The target was a bacterial DUF2007 domain-containing protein, possibly a single domain of a longer chain, and the binder was a nanobody (VHH).

Target sequence: MLERDLKELLAVEGSLEAEIIKSKLESFAIPVLLQYEAVGRIFGITMNGLGKVKIMVPESFLEEARKVLAE

Starting nanobody: QVQLVESGGGVVQTGDSLMLSCTVSGHLSRIITMGWFRQTPRKQREFVAAISYEGDRKIYGNSVKGRFTVSRDNAKNMVYLRMNSLKPEDTAVYFCAVDKLIVLPDGSVILEKYWGQGTQVTVSS

Computed backbone of the complex, before any changes:
């Protein structure tokens, strides 16, 4: 249900950056899904995230997520 | 905003070790990742290594894994790249980079990468 309402919060150029942001948001109880480009999935975990990673959150959490990251 | 200055490059021989340093200064809030990239004249910039701002996570490019180590000094706002078992293929300009979260005027947040000027590493056979 919630995954069908996911919106892009921001995009980053690497899996490490994405994991750090996801961890911060989840510490504030914000659900996060990382969305890799097809090339990124092939290389992302083993090749240090050469592709773009989209950080997706439910629409209802967008403003809260922005506030958390602005701090 | 953020200034990065690399040092430690030079000419070395195959098998040698070298340590690069990067001093990070300016507005350092919201930096989440620091790392190293390299470039030769005919190829696109290649990822080498990165470390989280907290220092608890590290990731390496496949061509350097097991030979290079990234680290940082939180007190000095420095990031390091120790390069062991150097090969001629490691010859490149090495760039320090940081990722910073930026708040736009409309309140949205983006990720922006800042680059140093680069330092040349040349590995002779």
């Amino acid at each position: 249900m919630l995954e069908r309402d996911l919106k892009e919060l921001l995009a980053v150029e690497g899996s490490l950056e994405a994991e750090i942001i996801k961890s911060k948001l989840e510490s504030f109880a914000i659900p996060v899904l990382l969305q890799y480009e097809a090339v990124g999935r092939i290389f992302g975990i083993t090749m240090n995230g050469l592709g773009k990673v989209k950080i997706m959150v439910p629409e209802s959490f967008l403003e809260e997520a922005r506030k958390v990251l602005a701090e | 905003q953020v200034q990065l200055v690399e040092s430690g490059g030079g000419v070395v021989q195959t098998g040698d070790s070298l340590m690069l340093s990067c001093t990070v200064s300016g507005h350092l809030s919201r930096i989440i990742t620091m790392g190293w990239f390299r470039q030769t004249p005919r190829k696109q910039r290649e990822f080498v290594a990165a470390i989280s701002y907290e220092g608890d996570r590290k990731i390496y490019g496949n061509s350097v894994k097991g030979r290079f180590t990234v680290s940082r000094d939180n007190a000095k706002n420095m990031v390091y790249l120790r390069m062991n078992s150097l090969k001629p293929e490691d010859t490149a300009v090495y760039f320090c980079a940081v990722d910073k979260l930026i708040v736009l005027p409309d309140g949205s947040v983006i990720l922006e990468k800042y680059w140093g000027q680069g330092t040349q590493v040349t590995v002779s056979s």

The target's site included a helix carrying L16, E17, I20 and I21, a second helical stretch with R66, L69 and A70, and the strand from L9 to E13. Nanobody positions are numbered sequentially, without an antibody scheme. All structures and substitution effects were inferred from computer predictions, and none was measured. Each mutant was built on and compared with the current lead, initially the starting nanobody.

## Mutant 1: I32R, I51K, S108T

Binder I32 in CDR1 packed against target E17 and I21, I51 in CDR2 had no steady contact, and S108 in CDR3 grazed target R66. Predicted binding deteriorated after these substitutions. No reliable pose emerged. A charge beside target I21 may have been costly, but the three changes could not be separated.

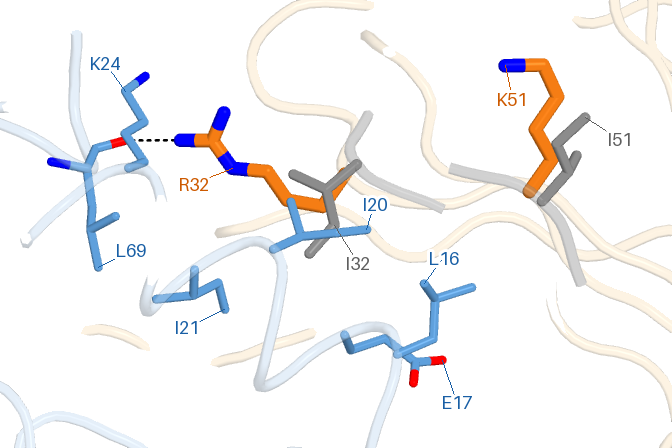
I32R and I51K near target L16, E17, I20 and I21, with old side chains gray, new ones orange and target residues blue. The close-ups each come from a single predicted structure, whose polar contacts are dashed; some don't hold up in repeat predictions, and the text doesn't count them.

## Mutant 2: I32K, A50S, I59Y

Besides I32, this mutant changed two CDR2 residues: A50 brushed target L16 and I59 packed against it. The current lead remained the better predicted binder. The mutant could not be placed confidently. All three substitutions added polarity near hydrophobic target residues, a plausible collective cause.

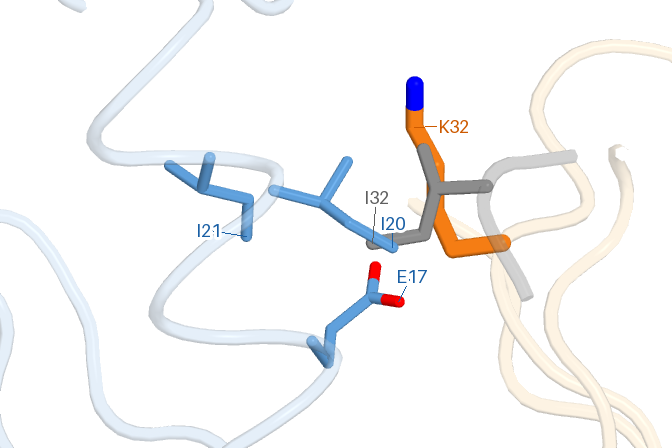
I32K with target E17, I20 and I21.

## Mutant 3: S52Y, V109A, L111Y

S52 in CDR2 skimmed target I20. In CDR3, V109 rested on target R66 and L69, and L111 on V12 and E17. In a word, the prediction was worse. The pose was uncertain, and either lost packing from alanine or crowding from the tyrosines could have contributed.

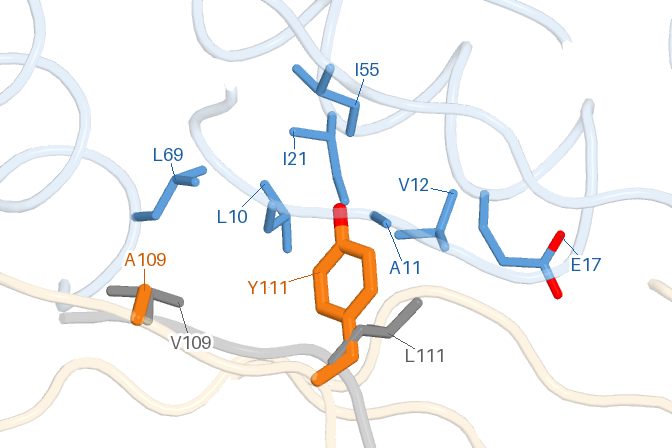
L111Y and V109A laid onto the earlier pose, near target V12, E17, I21 and L69.

## Mutant 4: L101S

L101 in CDR3 lay against target L69. The serine mutant was predicted to bind more loosely. It had no dependable pose, probably because a small polar side chain could not replace a leucine-to-leucine contact.

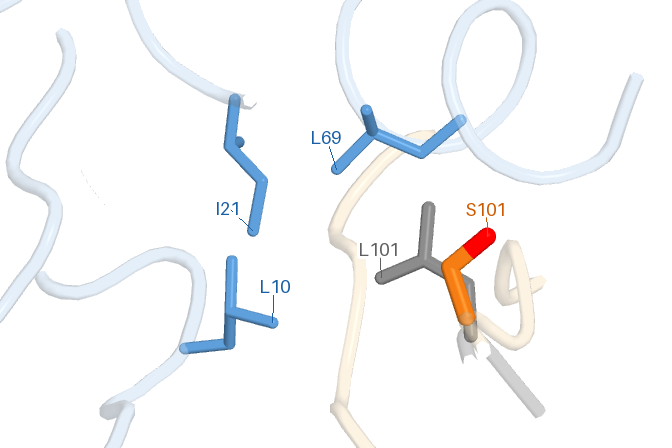
L101S laid onto the earlier pose, with target L10, I21 and L69.

## Mutant 5: T33G

T33 in CDR1 packed on target L16 and E17. Relative to the current lead, T33G was expected to be detrimental to binding. The complex was not confidently modelled. Glycine removed the side chain and may also have loosened the loop's backbone.

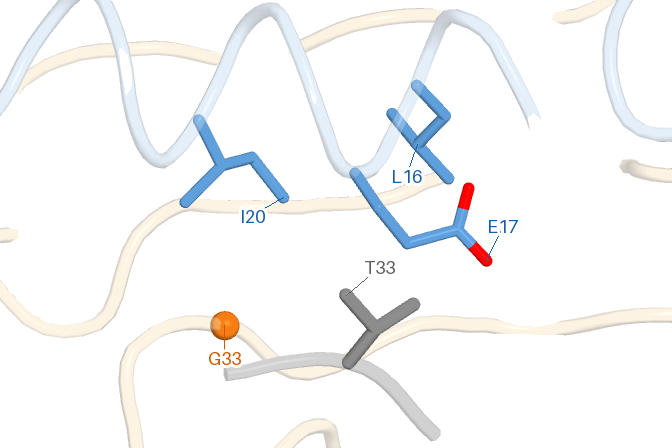
T33G with target L16, E17 and I20.

## Mutant 6: L111Y

Binder L111, in contact with target V12 and E17, was now changed alone. Predicted binding declined after L111Y. No trustworthy pose resulted. Tyrosine added both a ring and a hydroxyl, and this mutant could not show which mattered.

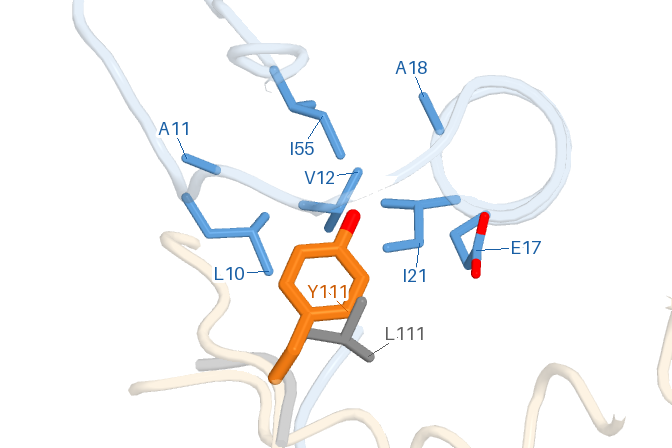
L111Y laid onto the earlier pose, near target A11, V12, E17 and I21.

## Mutant 7: I32L

Binder I32 sat against target E17 and I21. With I32L, the current lead was far outperformed in predicted binding. Leucine kept both contacts and added target I20. It is as hydrophobic as isoleucine but branches farther from the backbone, which probably fitted the helix surface better. This mutant became the current lead.

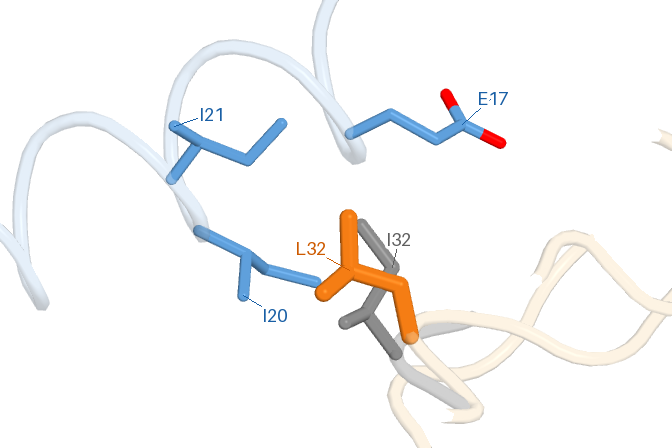
I32L with target E17, I20 and I21.

## Mutant 8: L111E

The leucine at binder position 111 covered target V12 and E17. The predicted verdict on L111E was much worse. No confident pose remained. Glutamate likely sacrificed hydrophobic packing while bringing a negative charge toward target E17.

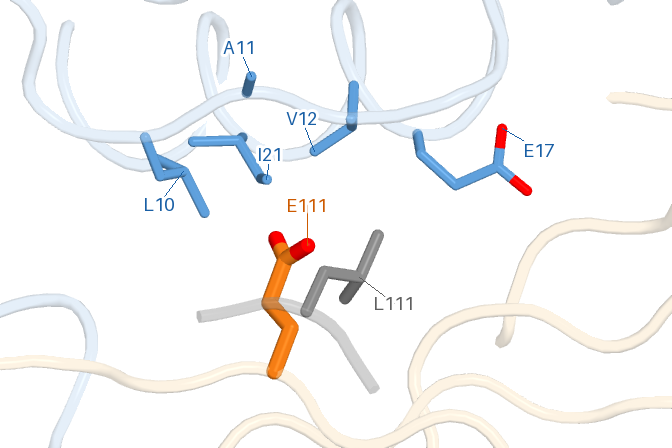
L111E laid onto the earlier pose, near target V12, E17 and I21.

## Mutant 9: V109W

Binder V109 packed against target R66 and L69. The tryptophan mutant was modelled as binding far more loosely. Its placement was unreliable, suggesting that the large, rigid ring did not fit against this helix.

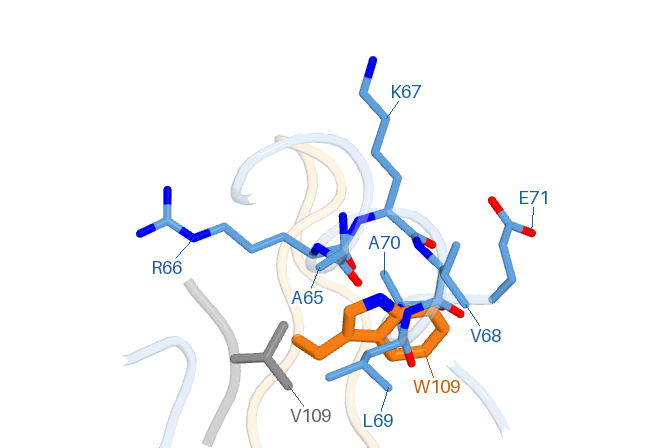
V109W laid onto the earlier pose, near target R66, L69 and A70.

## Mutant 10: S52D

Binder S52 only grazed target L16 and I20. S52D was predicted to be strongly detrimental to binding. No pose could be assigned with confidence. A charge beside hydrophobic residues may have been costly in this lead, though such light contacts did not explain so large a drop.

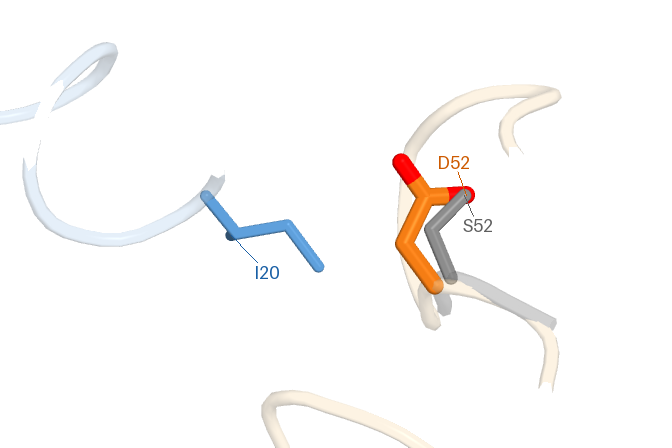
S52D with target I20.

## Mutant 11: A50L, I110R, L111N

Binder A50 brushed target L16, I110 in CDR3 brushed L10, and L111 packed on V12 and E17. Computed binding deteriorated sharply after these substitutions. The pose was again uncertain. Losing the hydrophobic side chain at 111 was a plausible cause, but the other two changes could not be excluded.

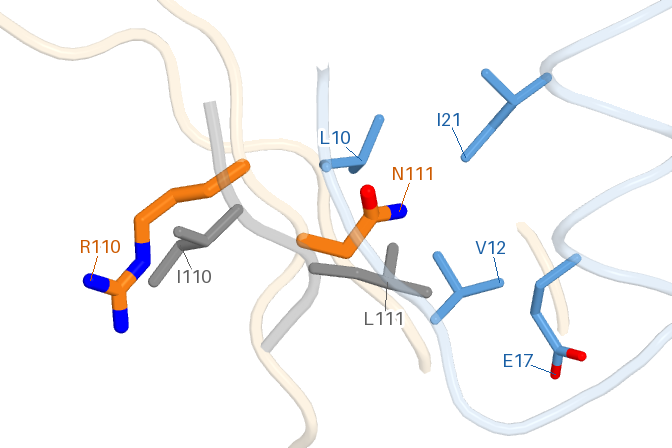
L111N and I110R laid onto the earlier pose, with target L10, V12, E17 and I21.

## Mutant 12: R57K

R57 in CDR2 leaned on target L16. Set against R57K, the current lead was predicted to bind better. Lysine still packed on L16, and binder Q44 gained a hydrogen bond to target N48, so the contacts did not explain the decline.

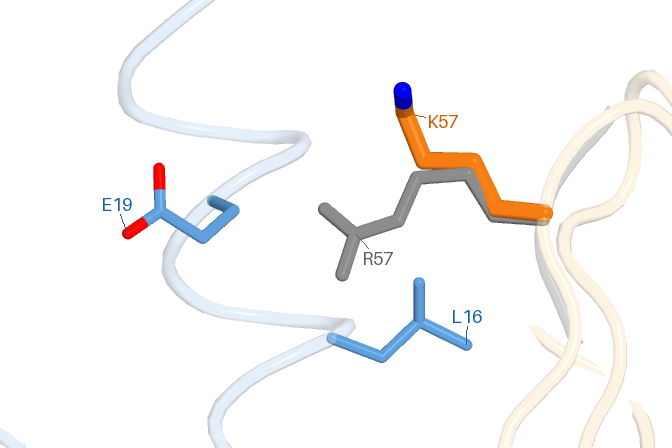
R57K with target L16 and E19.

## Mutant 13: D99S

D99 in CDR3 packed on target E17, placing two negative charges close together. Summed up in a word, the prediction was better. Serine kept the packing and hydrogen-bonded to E17, while binder K113 regained a salt bridge to E17 seen in the starting complex. Relief of charge repulsion was the likely reason, and D99S joined I32L in the current lead.

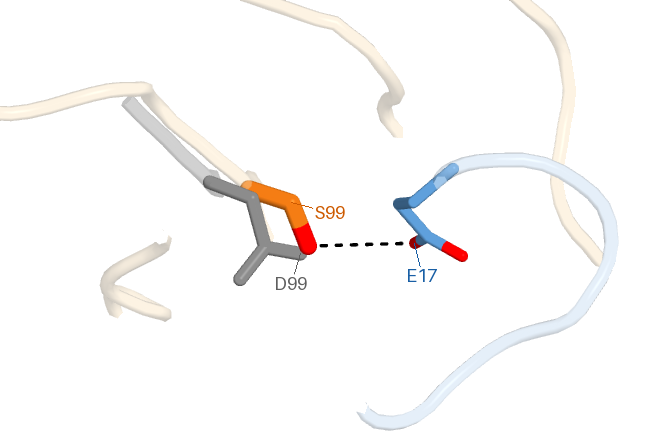
D99S with target E17.

## Mutant 14: L111E

In the lead carrying S99, binder L111 still rested on target V12 and E17. The glutamate mutant was predicted to bind much more weakly. It lacked a reliable pose, so removing the acid at 99 had apparently not made one tolerable at 111.

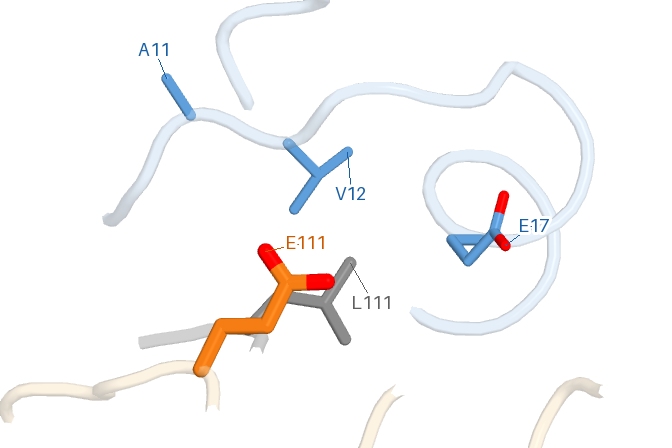
L111E laid onto the earlier pose, with target A11, V12 and E17.

## Mutant 15: Y53W, V109I, K113R

Y53 in CDR2 had no steady target contact, V109 packed on target R66 and L69, and K113 in CDR3 formed a salt bridge with E17. Together the substitutions were predicted to benefit binding.

I109 kept its neighbors and also reached target A70. R113 retained the salt bridge and hydrogen-bonded to the backbone of target E13, while binder L32 recovered packing on E17. W53 made no steady contact. Isoleucine's extra carbon and arginine's additional hydrogen-bond donors were plausible contributors, but neither was tested alone. All three substitutions were carried forward.

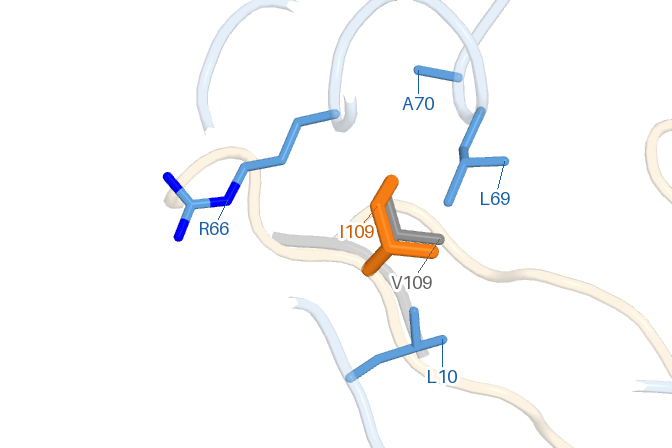
V109I with target L10, R66, L69 and A70.

## Mutant 16: L111E

Binder L111 again started out packed on target V12 and E17. Predicted binding fell steeply after L111E. This time the pose shifted, and E111 made no steady target contact. Binder L32 lost target I20, S99 lost its hydrogen bond to E17, and I109 lost A70. Position 111 thus appeared to help seat the whole nanobody.

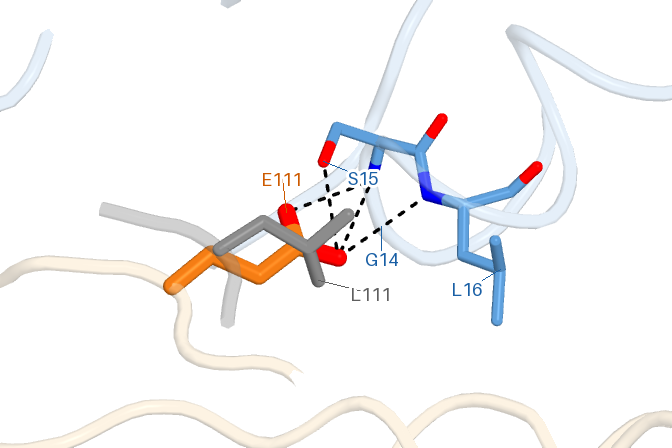
L111E with the old binder laid onto the new pose, near target G14, S15 and L16.

## Mutant 17: I110V

Binder I110 made only glancing contact with target L10. With I110V, the current lead was roughly matched in predicted binding. Valine touched L10 just as lightly, so the missing carbon probably mattered little. The lead kept I110.

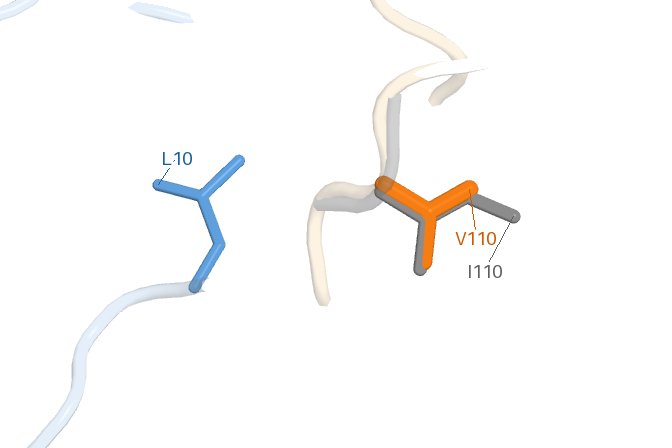
I110V with target L10.

## Mutant 18: L111F

Binder L111 lay across target V12 and E17. The one-word prediction for L111F was better. Phenylalanine kept both contacts and added target E13. Binder L101 gained packing on target I21 and R113 a salt bridge to E13, although S99 lost its hydrogen bond and packing with E17.

A broader nonpolar face probably covered the strand more fully. Tyrosine's poorer showing might therefore have reflected its hydroxyl, though it was tested on a different background. L111F entered the current lead.

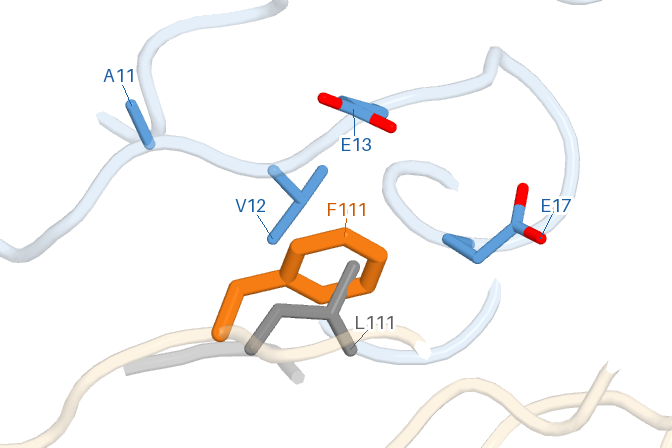
L111F with target A11, V12, E13 and E17.

## Mutant 19: S52D

Binder S52 still skimmed target L16 and I20. The aspartate mutant was predicted to bind about as tightly as the current lead. D52 packed on I20. The interface may by now have absorbed a change that was very costly in mutant 10, although the contacts did not establish why. The lead kept S52.

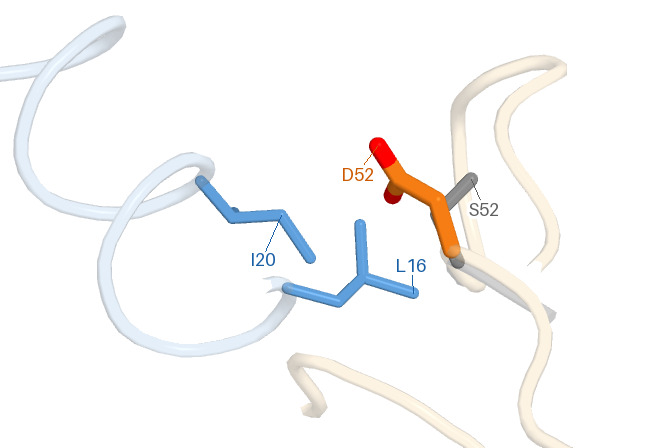
S52D with target L16 and I20.

## What the predictions favor

The best design was mutant 18, carrying I32L, Y53W, D99S, V109I, L111F and K113R. It had a confidently modelled interface and far better predicted binding than the starting nanobody.

Final sequence: QVQLVESGGGVVQTGDSLMLSCTVSGHLSRILTMGWFRQTPRKQREFVAAISWEGDRKIYGNSVKGRFTVSRDNAKNMVYLRMNSLKPEDTAVYFCAVSKLIVLPDGSIIFERYWGQGTQVTVSS

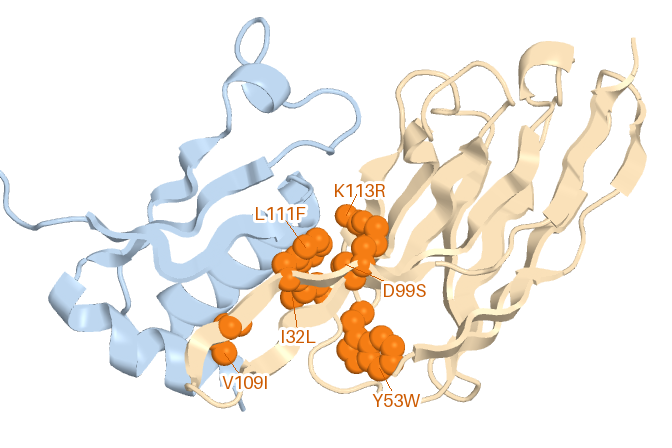
The final complex, with the target pale blue, the binder pale orange and side chains that differ from the start as orange spheres.

The predictions favored closely fitted hydrophobic side chains at the core: binder L32 on target I20 and I21, L101 on I21 and L69, and F111 across V12, E13 and E17. Position 109 appeared to suit a medium aliphatic residue against target R66, L69 and A70. Binder T33, R57 and I59 covered target L16, R30 and V103 met A70, and framework F37 and F47 packed on target L50.

Around target E13 and E17, the predictions favored neutral or positive partners. Serine was preferred to aspartate at binder position 99, T33 hydrogen-bonded to E17, and R113 formed salt bridges with both glutamates.

The clearest substitution to avoid was glutamate at 111, which was strongly disfavored in every lead tested. The predictions also went against tyrosine at 111, tryptophan at 109, serine at 101, glycine at 33 and lysine at 57. Positive charges at 32 fared poorly, though only in combined mutants, and tolerance of aspartate at 52 depended on the rest of the binder.